# A nanobody against phosphopantetheine adenylyltransferase

The starting design is a nanobody that lays its CDR3 along a β-strand of phosphopantetheine adenylyltransferase from Bdellovibrionales, with CDR2 facing a helix and CDR1 against a loop. All structures and binding effects described here come from computation, not from experiment.

Target sequence: MKTLVYAGSFDPITLGHLDIIKRASNLCDKLIVVVFNSQNKKYQFTTEQRLDFLKKSTENIKNIETDSSQLLLADYMNNNGHFCLVRGLRGAESIDLEESMFVTNKTLSDSLESIFLFASPKYRHISSSLVKELAPYPADLKNFVPLCVAEFLKK

Starting nanobody: EVQLVESGGGLVEAGGSLRLSCVASGLTRYIESMAWFRQVPGQEREFVSHIRWESGSTYYADSVKGRFTISRDNAKNAMYLQMNELKPDDTAVYYCAASYSYSDRFYLEEKYKFWGQGTQVTVSS

Here is the predicted structure of the unmutated complex.
């Protein structure tokens, strides 16, 4: 059984995240999508809201599980017997950050591996930060986020 | 490591009530969720109820919904199960469980790393 882990804040989940989830789910028997909560970060949405968005956005994908954790990512992986991470790459400017995270995770647990998927060109410009910037305005965000998120933000 | 200690079990007549308690100690600050499971000898453990530790959001097995109430007290690191309208079918050993994560599969016993020793609940007909 091959298990992949896709971890992030998902605050909120975007169509870019969903694209990676769908593609990664085809590369494994089980994809675990984990909402991580850093003790040093403040989030727009509660963990429960972010998990609910994830569940609704992925309900048609059979091999998805969702989870959340406050543990360091390497500790979460070790505690659950998981060794393979999936990450998305949106462009050249994100490569340095992702490489630094990879080296850090590998140093903390030598058995960890990371697989990187380039964002599809259609979604490369989309980020949770962009969505949060646009949400206060009366724009329809259906082209940026899953429907459940777009409907929540219309309120 | 987390240690869990249940209490509050006992013998009660059908239709009666009991309140179970579970106190957590040790490295408790990373607990994301806690649950109650129960087991009749010779059967697998059965999910009873779950609580998300931070938010207090709750879930119940269909067999206990409306009769049992799970709650927590973050200051005491304690979880409770109020069991009303008890039936003979509720007779079991009740186990407290805890996890450092919150899984959408919270009804599965393998999602919980820490377990108590169990407390017996017996409902007489």
């Amino acid at each position: 059984m091959k298990t992949l882990v896709y971890a992030g804040s998902f605050d909120p989940i975007t169509l870019g995240h969903l694209d990676i989830i769908k593609r990664a789910s085809n590369l494994c028997d089980k994809l675990i999508v984990v909402v991580f909560n850093s003790q040093n970060k403040k989030y727009q949405f509660t963990t429960e809201q972010r998990l609910d968005f994830l569940k609704k956005s992925t309900e048609n994908i059979k091999n998805i599980e969702t989870d959340s954790s406050q543990l360091l990512l390497a500790d979460y992986m070790n505690n659950n017997g998981h060794f393979c991470l999936v990450r998305g790459l949106r462009g050249a400017e994100s490569i340095d950050l992702e490489e630094s995270m990879f080296v850090t995770n590998k140093t903390l647990s030598d058995s960890l591996e990371s697989i990187f998927l380039f964002a599809s060109p259609k979604y490369r410009h989309i980020s949770s930060s962009l969505v949060k910037e646009l949400a206060p305005y009366p724009a329809d965000l259906k082209n940026f986020v899953p429907l459940c998120v777009a409907e929540f933000l219309k309120k | 490591e987390v240690q869990l200690v249940e209490s509050g079990g006992g013998l009660v007549e059908a239709g009666g009530s009991l309140r179970l308690s579970c106190v957590a100690s040790g490295l408790t600050r990373y607990i994301e969720s806690m649950a109650w499971f129960r087991q009749v000898p010779g059967q697998e453990r059965e999910f009873v109820s779950h609580i998300r530790w931070e938010s207090g959001s709750t879930y119940y097995a269909d067999s206990v919904k409306g009769r049992f109430t799970i709650s927590r007290d973050n200051a005491k690191n304690a979880m409770y199960l109020q069991m009303n309208e008890l039936k003979p079918d509720d007779t079991a050993v009740y186990y407290c469980a805890a996890s450092y994560s919150y899984s959408d599969r919270f009804y599965l016993e393998e999602k919980y790393k820490f377990w108590g020793q169990g407390t017996q609940v017996t409902v007489s007909s």

Residues are numbered sequentially along each chain, not by an antibody scheme. On the target, the strand runs from I64 to S69, the loop holds Q70 and L71, and the helix presents T47, E48, L51 and D52. Each mutant changes the nanobody and is compared with the reference, the best design so far.

## CDR2 and the helix

The first change is E54→Q, at a CDR2 residue with no lasting target contact. With it, the binder is predicted to bind about as tightly. Q54 only grazes the target's Q70, and the binder's R52 gains a salt bridge to E48, to no evident benefit. The starting design remains the reference.

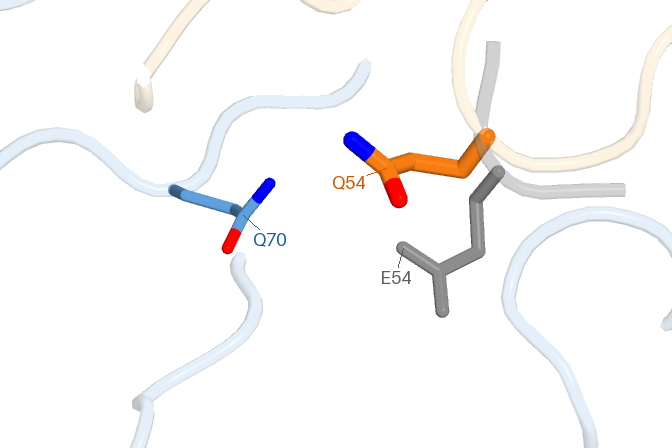
E54→Q near the target's Q70, with the old side chain in gray, the new one in orange and target residues in blue. Throughout, dashed lines are the polar contacts of just the one model drawn; the text goes by what most predictions agree on, which may be fewer bonds.

S55→R replaces a serine that hydrogen-bonds to the target's E48. It yields a binder expected to grip less firmly, and its pose is uncertain. Although the charge complements E48, arginine may be too bulky here. The serine stays.

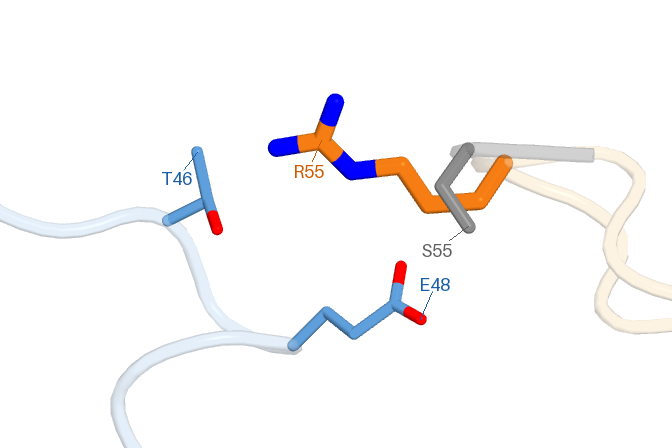
S55→R with the target's T46 and E48.

## CDR1, the loop and the neighbouring strand

The binder's E32 lies against the target's Q70 and hydrogen-bonds to it. If you make E32→Y, predicted binding goes down. No reliable pose emerges, but a large ring is probably a poor substitute for glutamate's flexible polar reach. The change is dropped.

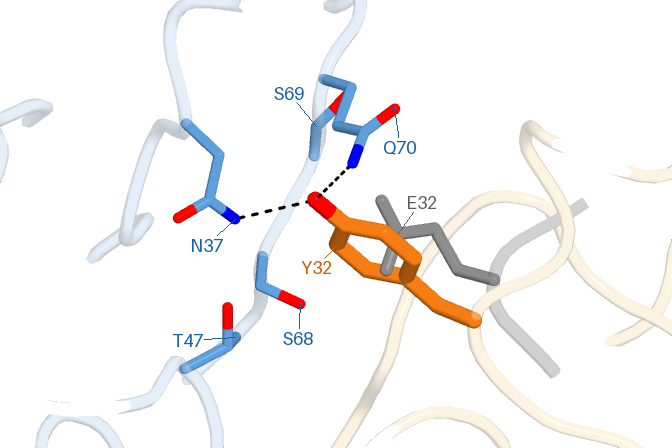
E32→Y with the target's N37, T47, S68, S69 and Q70.

Y30→H alters the CDR1 ring that rests on the target's L71. Think of it as a predicted downgrade. The mutant cannot be placed with confidence; a smaller, more polar ring plausibly covers leucine less well. Y30 is kept.

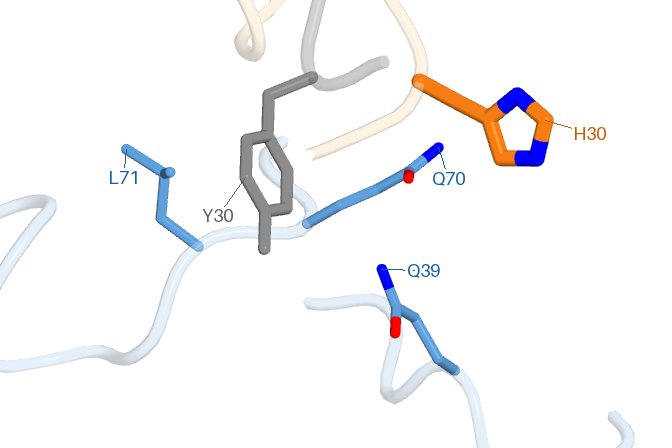
Y30→H with the target's Q39, Q70 and L71.

The next mutant combines R29→N and D104→F. R29 merely brushes the target's Q39 and Q70, while D104, in CDR3, hydrogen-bonds to both backbone and side chain of the target's T66, despite the like charge of E65 nearby. Predicted affinity worsens, and the pose is unresolved. Phenylalanine cannot make aspartate's side-chain bonds, but the two effects cannot be separated. Neither change is retained.

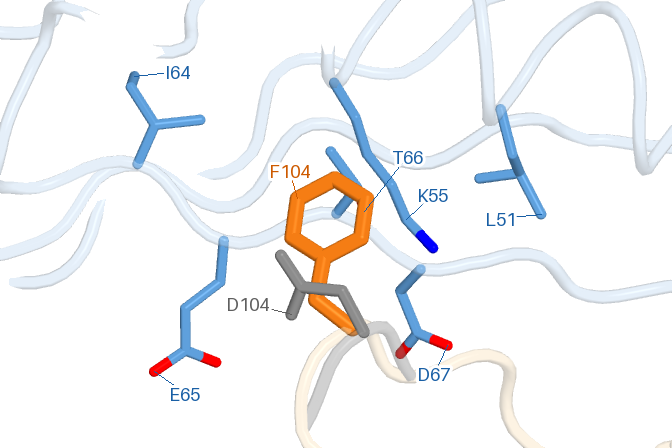
D104→F, laid onto the earlier design's pose, with the target's L51, K55 and I64 to D67.

## Charged side chains across the interface

S55→D returns to the serine bonded to the target's E48. With this change, the modelled binder holds on about as tightly. D55 puts like charges together, and the binder loses the S57–E48 hydrogen bond and R105–E65 salt bridge, while its S101 gains contact with the target's Y76. The serine's bond therefore seems dispensable, though the reference stands.

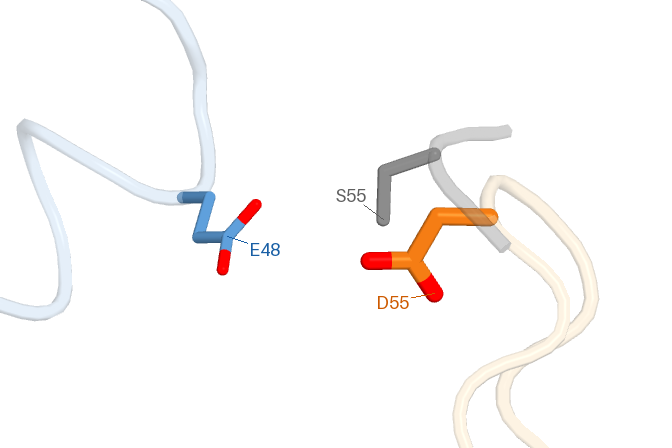
S55→D with the target's E48.

R29→M, made alone, replaces the arginine that skims the target's Q39 and Q70. The resulting binder is predicted to grip less firmly and has no dependable pose. Such faint contacts do not explain the loss. R29 remains.

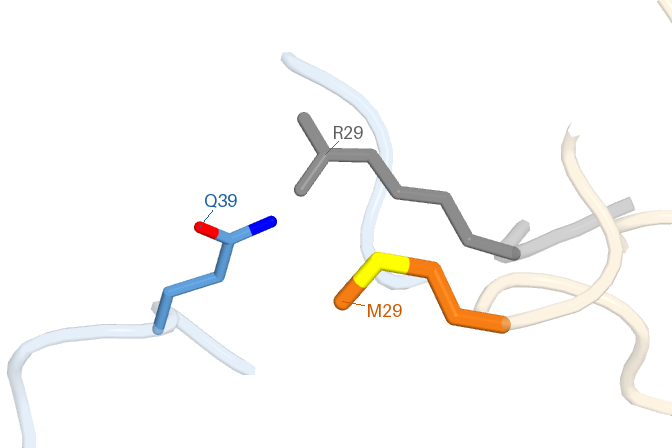
R29→M with the target's Q39.

E32→A and R105→Y come together. E32 bonds to the target's Q70, and R105 forms a salt bridge with its E65 and a hydrogen bond to the I64 backbone. If you make both changes, computed binding goes down. The pose is uncertain, and lost polar contacts at either site could be responsible. Both are discarded.

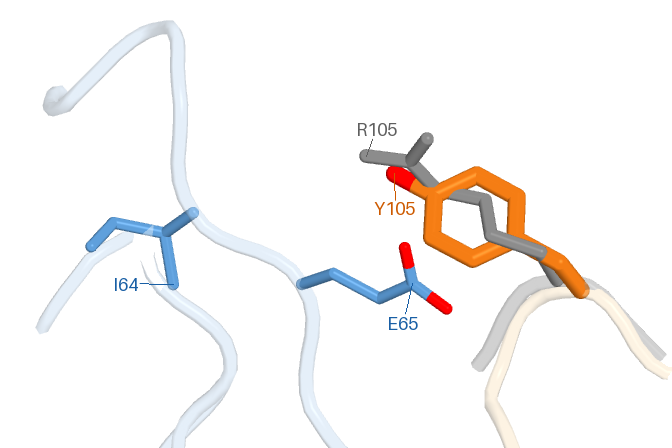
R105→Y with the target's I64 and E65.

S55→G and S57→R replace the CDR2 serines that hydrogen-bond to the target's E48. The pair counts as a predicted upgrade and becomes the reference. G55 makes no persistent contact, while R57 lies along E48 and forms salt bridges with both E48 and D52. A long cation suits this acidic helix face, and glycine may give it room, but neither change is tested alone.

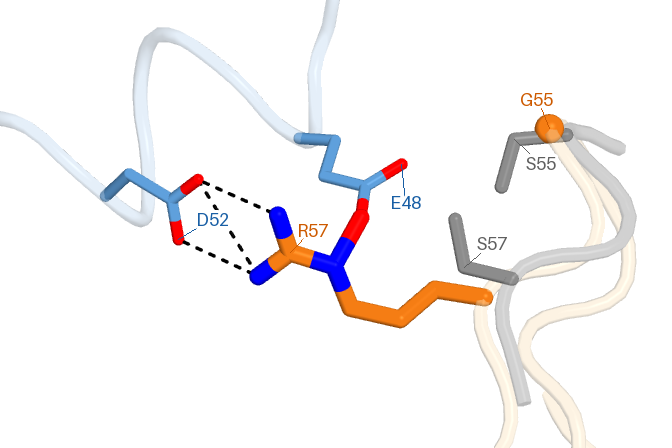
S57→R and S55→G with the target's E48 and D52.

## CDR3 and its surroundings

Y102→P alters a residue whose ring meets the target's L51 and whose backbone hydrogen-bonds to D67 and the S68 backbone. Predicted affinity worsens sharply, with no trustworthy pose. Proline lacks both the ring and an amide hydrogen, and it restricts the backbone, so it probably disrupts pairing with the strand. Y102 stays.

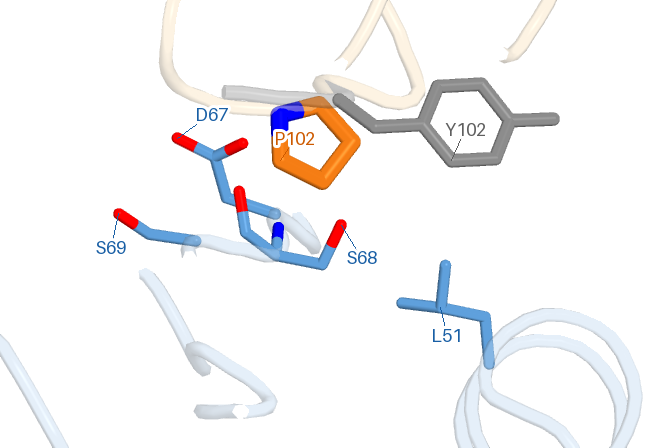
Y102→P, laid onto the earlier design's pose, with the target's L51, D67, S68 and S69.

E109→P falls later in CDR3, at a residue with no regular target contact. With it, the binder is expected to bind about as tightly. P109 also stays clear of the target, which suggests that proline is tolerated where the backbone has no partner across the interface. The reference is unchanged.

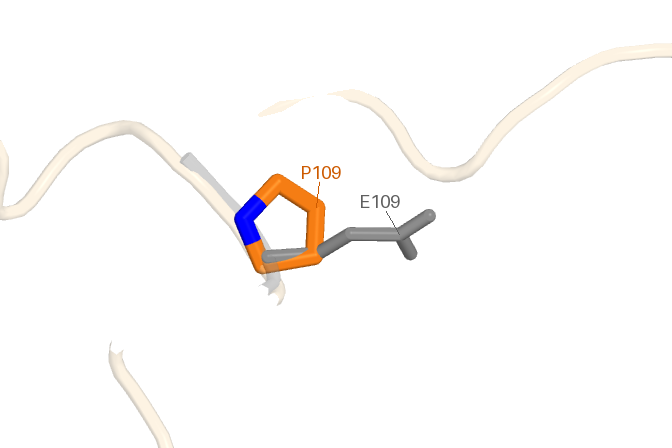
E109→P, with no target residue close enough to be drawn.

S101→V replaces a serine that hydrogen-bonds to the target's D67. It yields a binder predicted to grip far more firmly, and this is the new reference. V101 nestles against D67 and Y76, the latter on a second target helix. The binder's Y102 and S103 lose backbone bonds to D67, but new hydrogen bonds join its E32 to S68, E54 to T47 and Y100 backbone to S69. The branched side chain probably fills space that serine leaves open and reseats the binder.

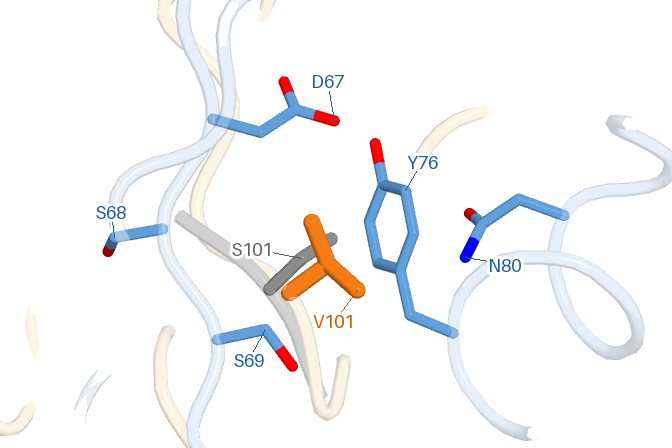
S101→V with the target's D67, S68, S69, Y76 and N80.

Y30→R and K111→R are made together. Y30 now touches the target's Q70 and L71, while K111 forms a salt bridge with its E65, close to the like-charged K30. With both changes, predicted binding falls steeply and the pose becomes uncertain. Losing the ring beside L71 would fit the histidine result, but the bulkier R111 may also contribute. Neither is carried forward.

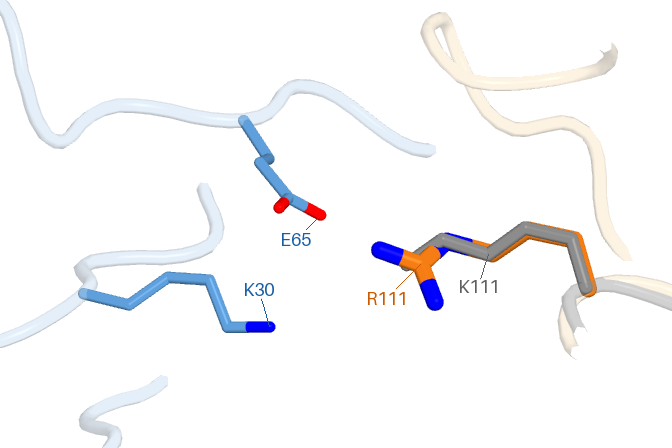
K111→R, laid onto the earlier design's pose, with the target's K30 and E65.

V101→T puts a hydroxyl on the side chain that meets the target's D67 and Y76. Think of it as neutral for predicted binding. T101 keeps those contacts and hydrogen-bonds to the target's N80, while the binder's Y100 loses its backbone bond to S69. Threonine and valine share a branched shape, which seems to matter more than polarity. Valine is retained.

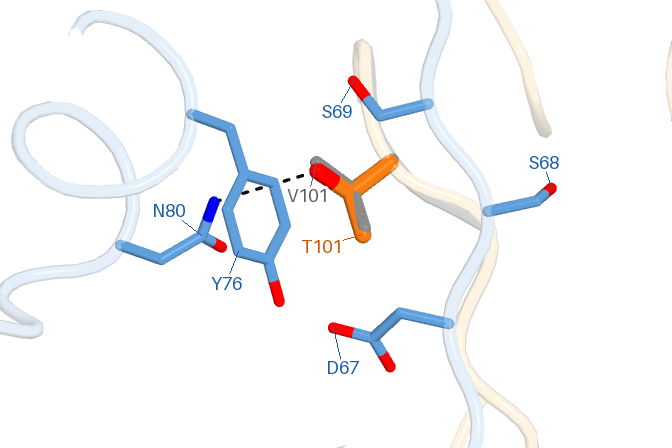
V101→T with the target's D67, S68, S69, Y76 and N80.

## Around the target's E48 and S68

G55→A adds a methyl group to a residue that only just reaches the target's E48. Predicted affinity is roughly maintained. A55 rests against E48, but the binder loses hydrogen bonds from its R29 backbone to Q70 and from E54 to T47. A small side chain is apparently acceptable without being useful, and G55 stays.

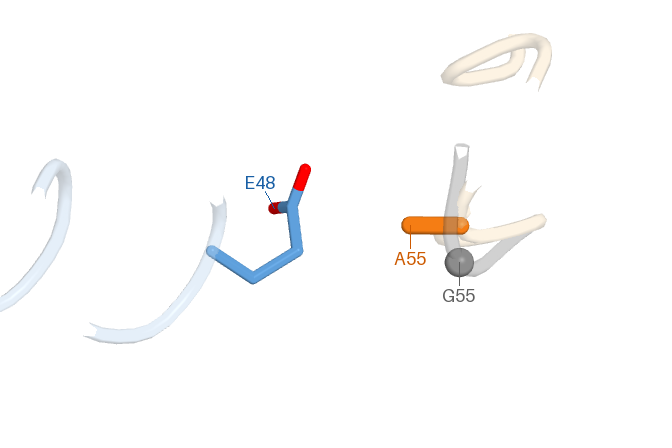
G55→A with the target's E48.

E32→D shortens a side chain that now hydrogen-bonds to the target's S68 and Q70 and lies against S68 and S69. With it, the binder is predicted to bind less tightly. D32 scarcely reaches S68, and the binder's R29 and Y30 lose contacts with Q70, as E54 does with T47. New bonds from its R52 to S68 and Y102 to K55 evidently do not compensate. Since the charge is unchanged, length is the likely issue, and E32 is kept.

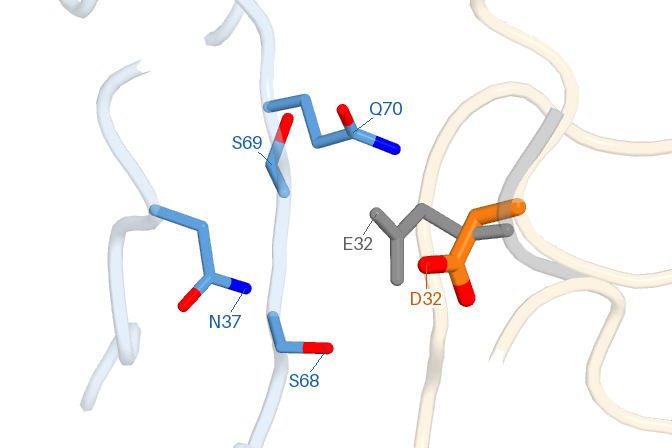
E32→D with the target's N37, S68, S69 and Q70.

R52→H replaces a CDR2 arginine that makes only glancing contact with the target's E48 and L51. It yields a binder expected to grip more firmly, which becomes the reference. H52 sits against T47 and E48 and hydrogen-bonds to E48, as the binder's R57 backbone now does too. The bonds from its R29 backbone to Q70 and from E32 to S68 are lost. A compact polar ring seems to fit this spot better than a long cation.

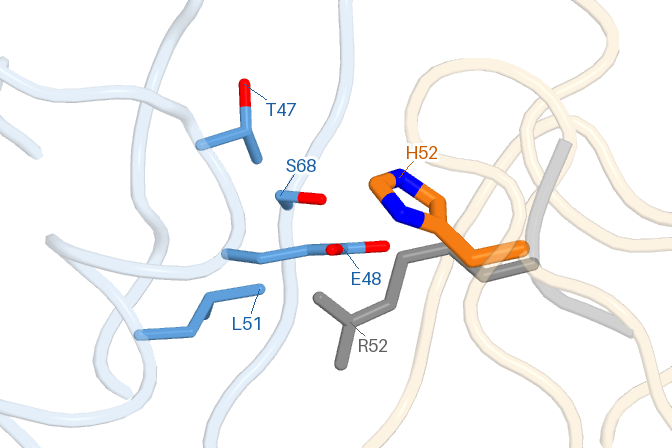
R52→H with the target's T47, E48, L51 and S68.

## What the target asks of a binder

The best design carries R52→H, S55→G, S57→R and S101→V. It is predicted to bind far better than the start, with a confidently modelled interface.

Final nanobody: EVQLVESGGGLVEAGGSLRLSCVASGLTRYIESMAWFRQVPGQEREFVSHIHWEGGRTYYADSVKGRFTISRDNAKNAMYLQMNELKPDDTAVYYCAASYVYSDRFYLEEKYKFWGQGTQVTVSS

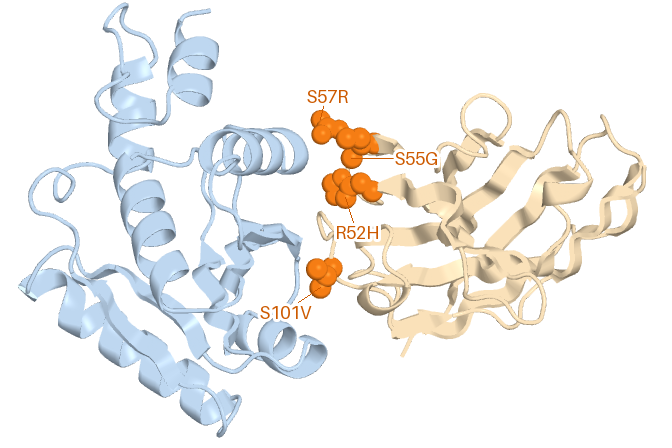
The final complex, with the target in pale blue, the binder in pale orange and the side chains that differ from the start as orange spheres.

Along the target's strand, the predictions favor a small branched residue, valine or threonine, at binder position 101 against D67 and Y76. Next to it, Y102 covers L51 and pairs its backbone with S68. The binder's D104, R105 and K111 supply polar contacts to I64 through T66, although each is changed only alongside another residue.

Against the acidic helix, the predictions favor histidine at binder position 52 and arginine at 57, reaching the target's E48 and D52, with a small residue at 55. At the loop, they favor the binder's Y30 against L71, a full-length glutamate at 32 to reach Q70, and keeping R29, for reasons that remain unclear.

The changes to avoid are proline at binder position 102, arginine at 55, a shorter or bulkier residue at 32, and loss of the tyrosine at 30. Charge complementarity alone is a poor guide here, because a side chain's length and shape must also suit its position.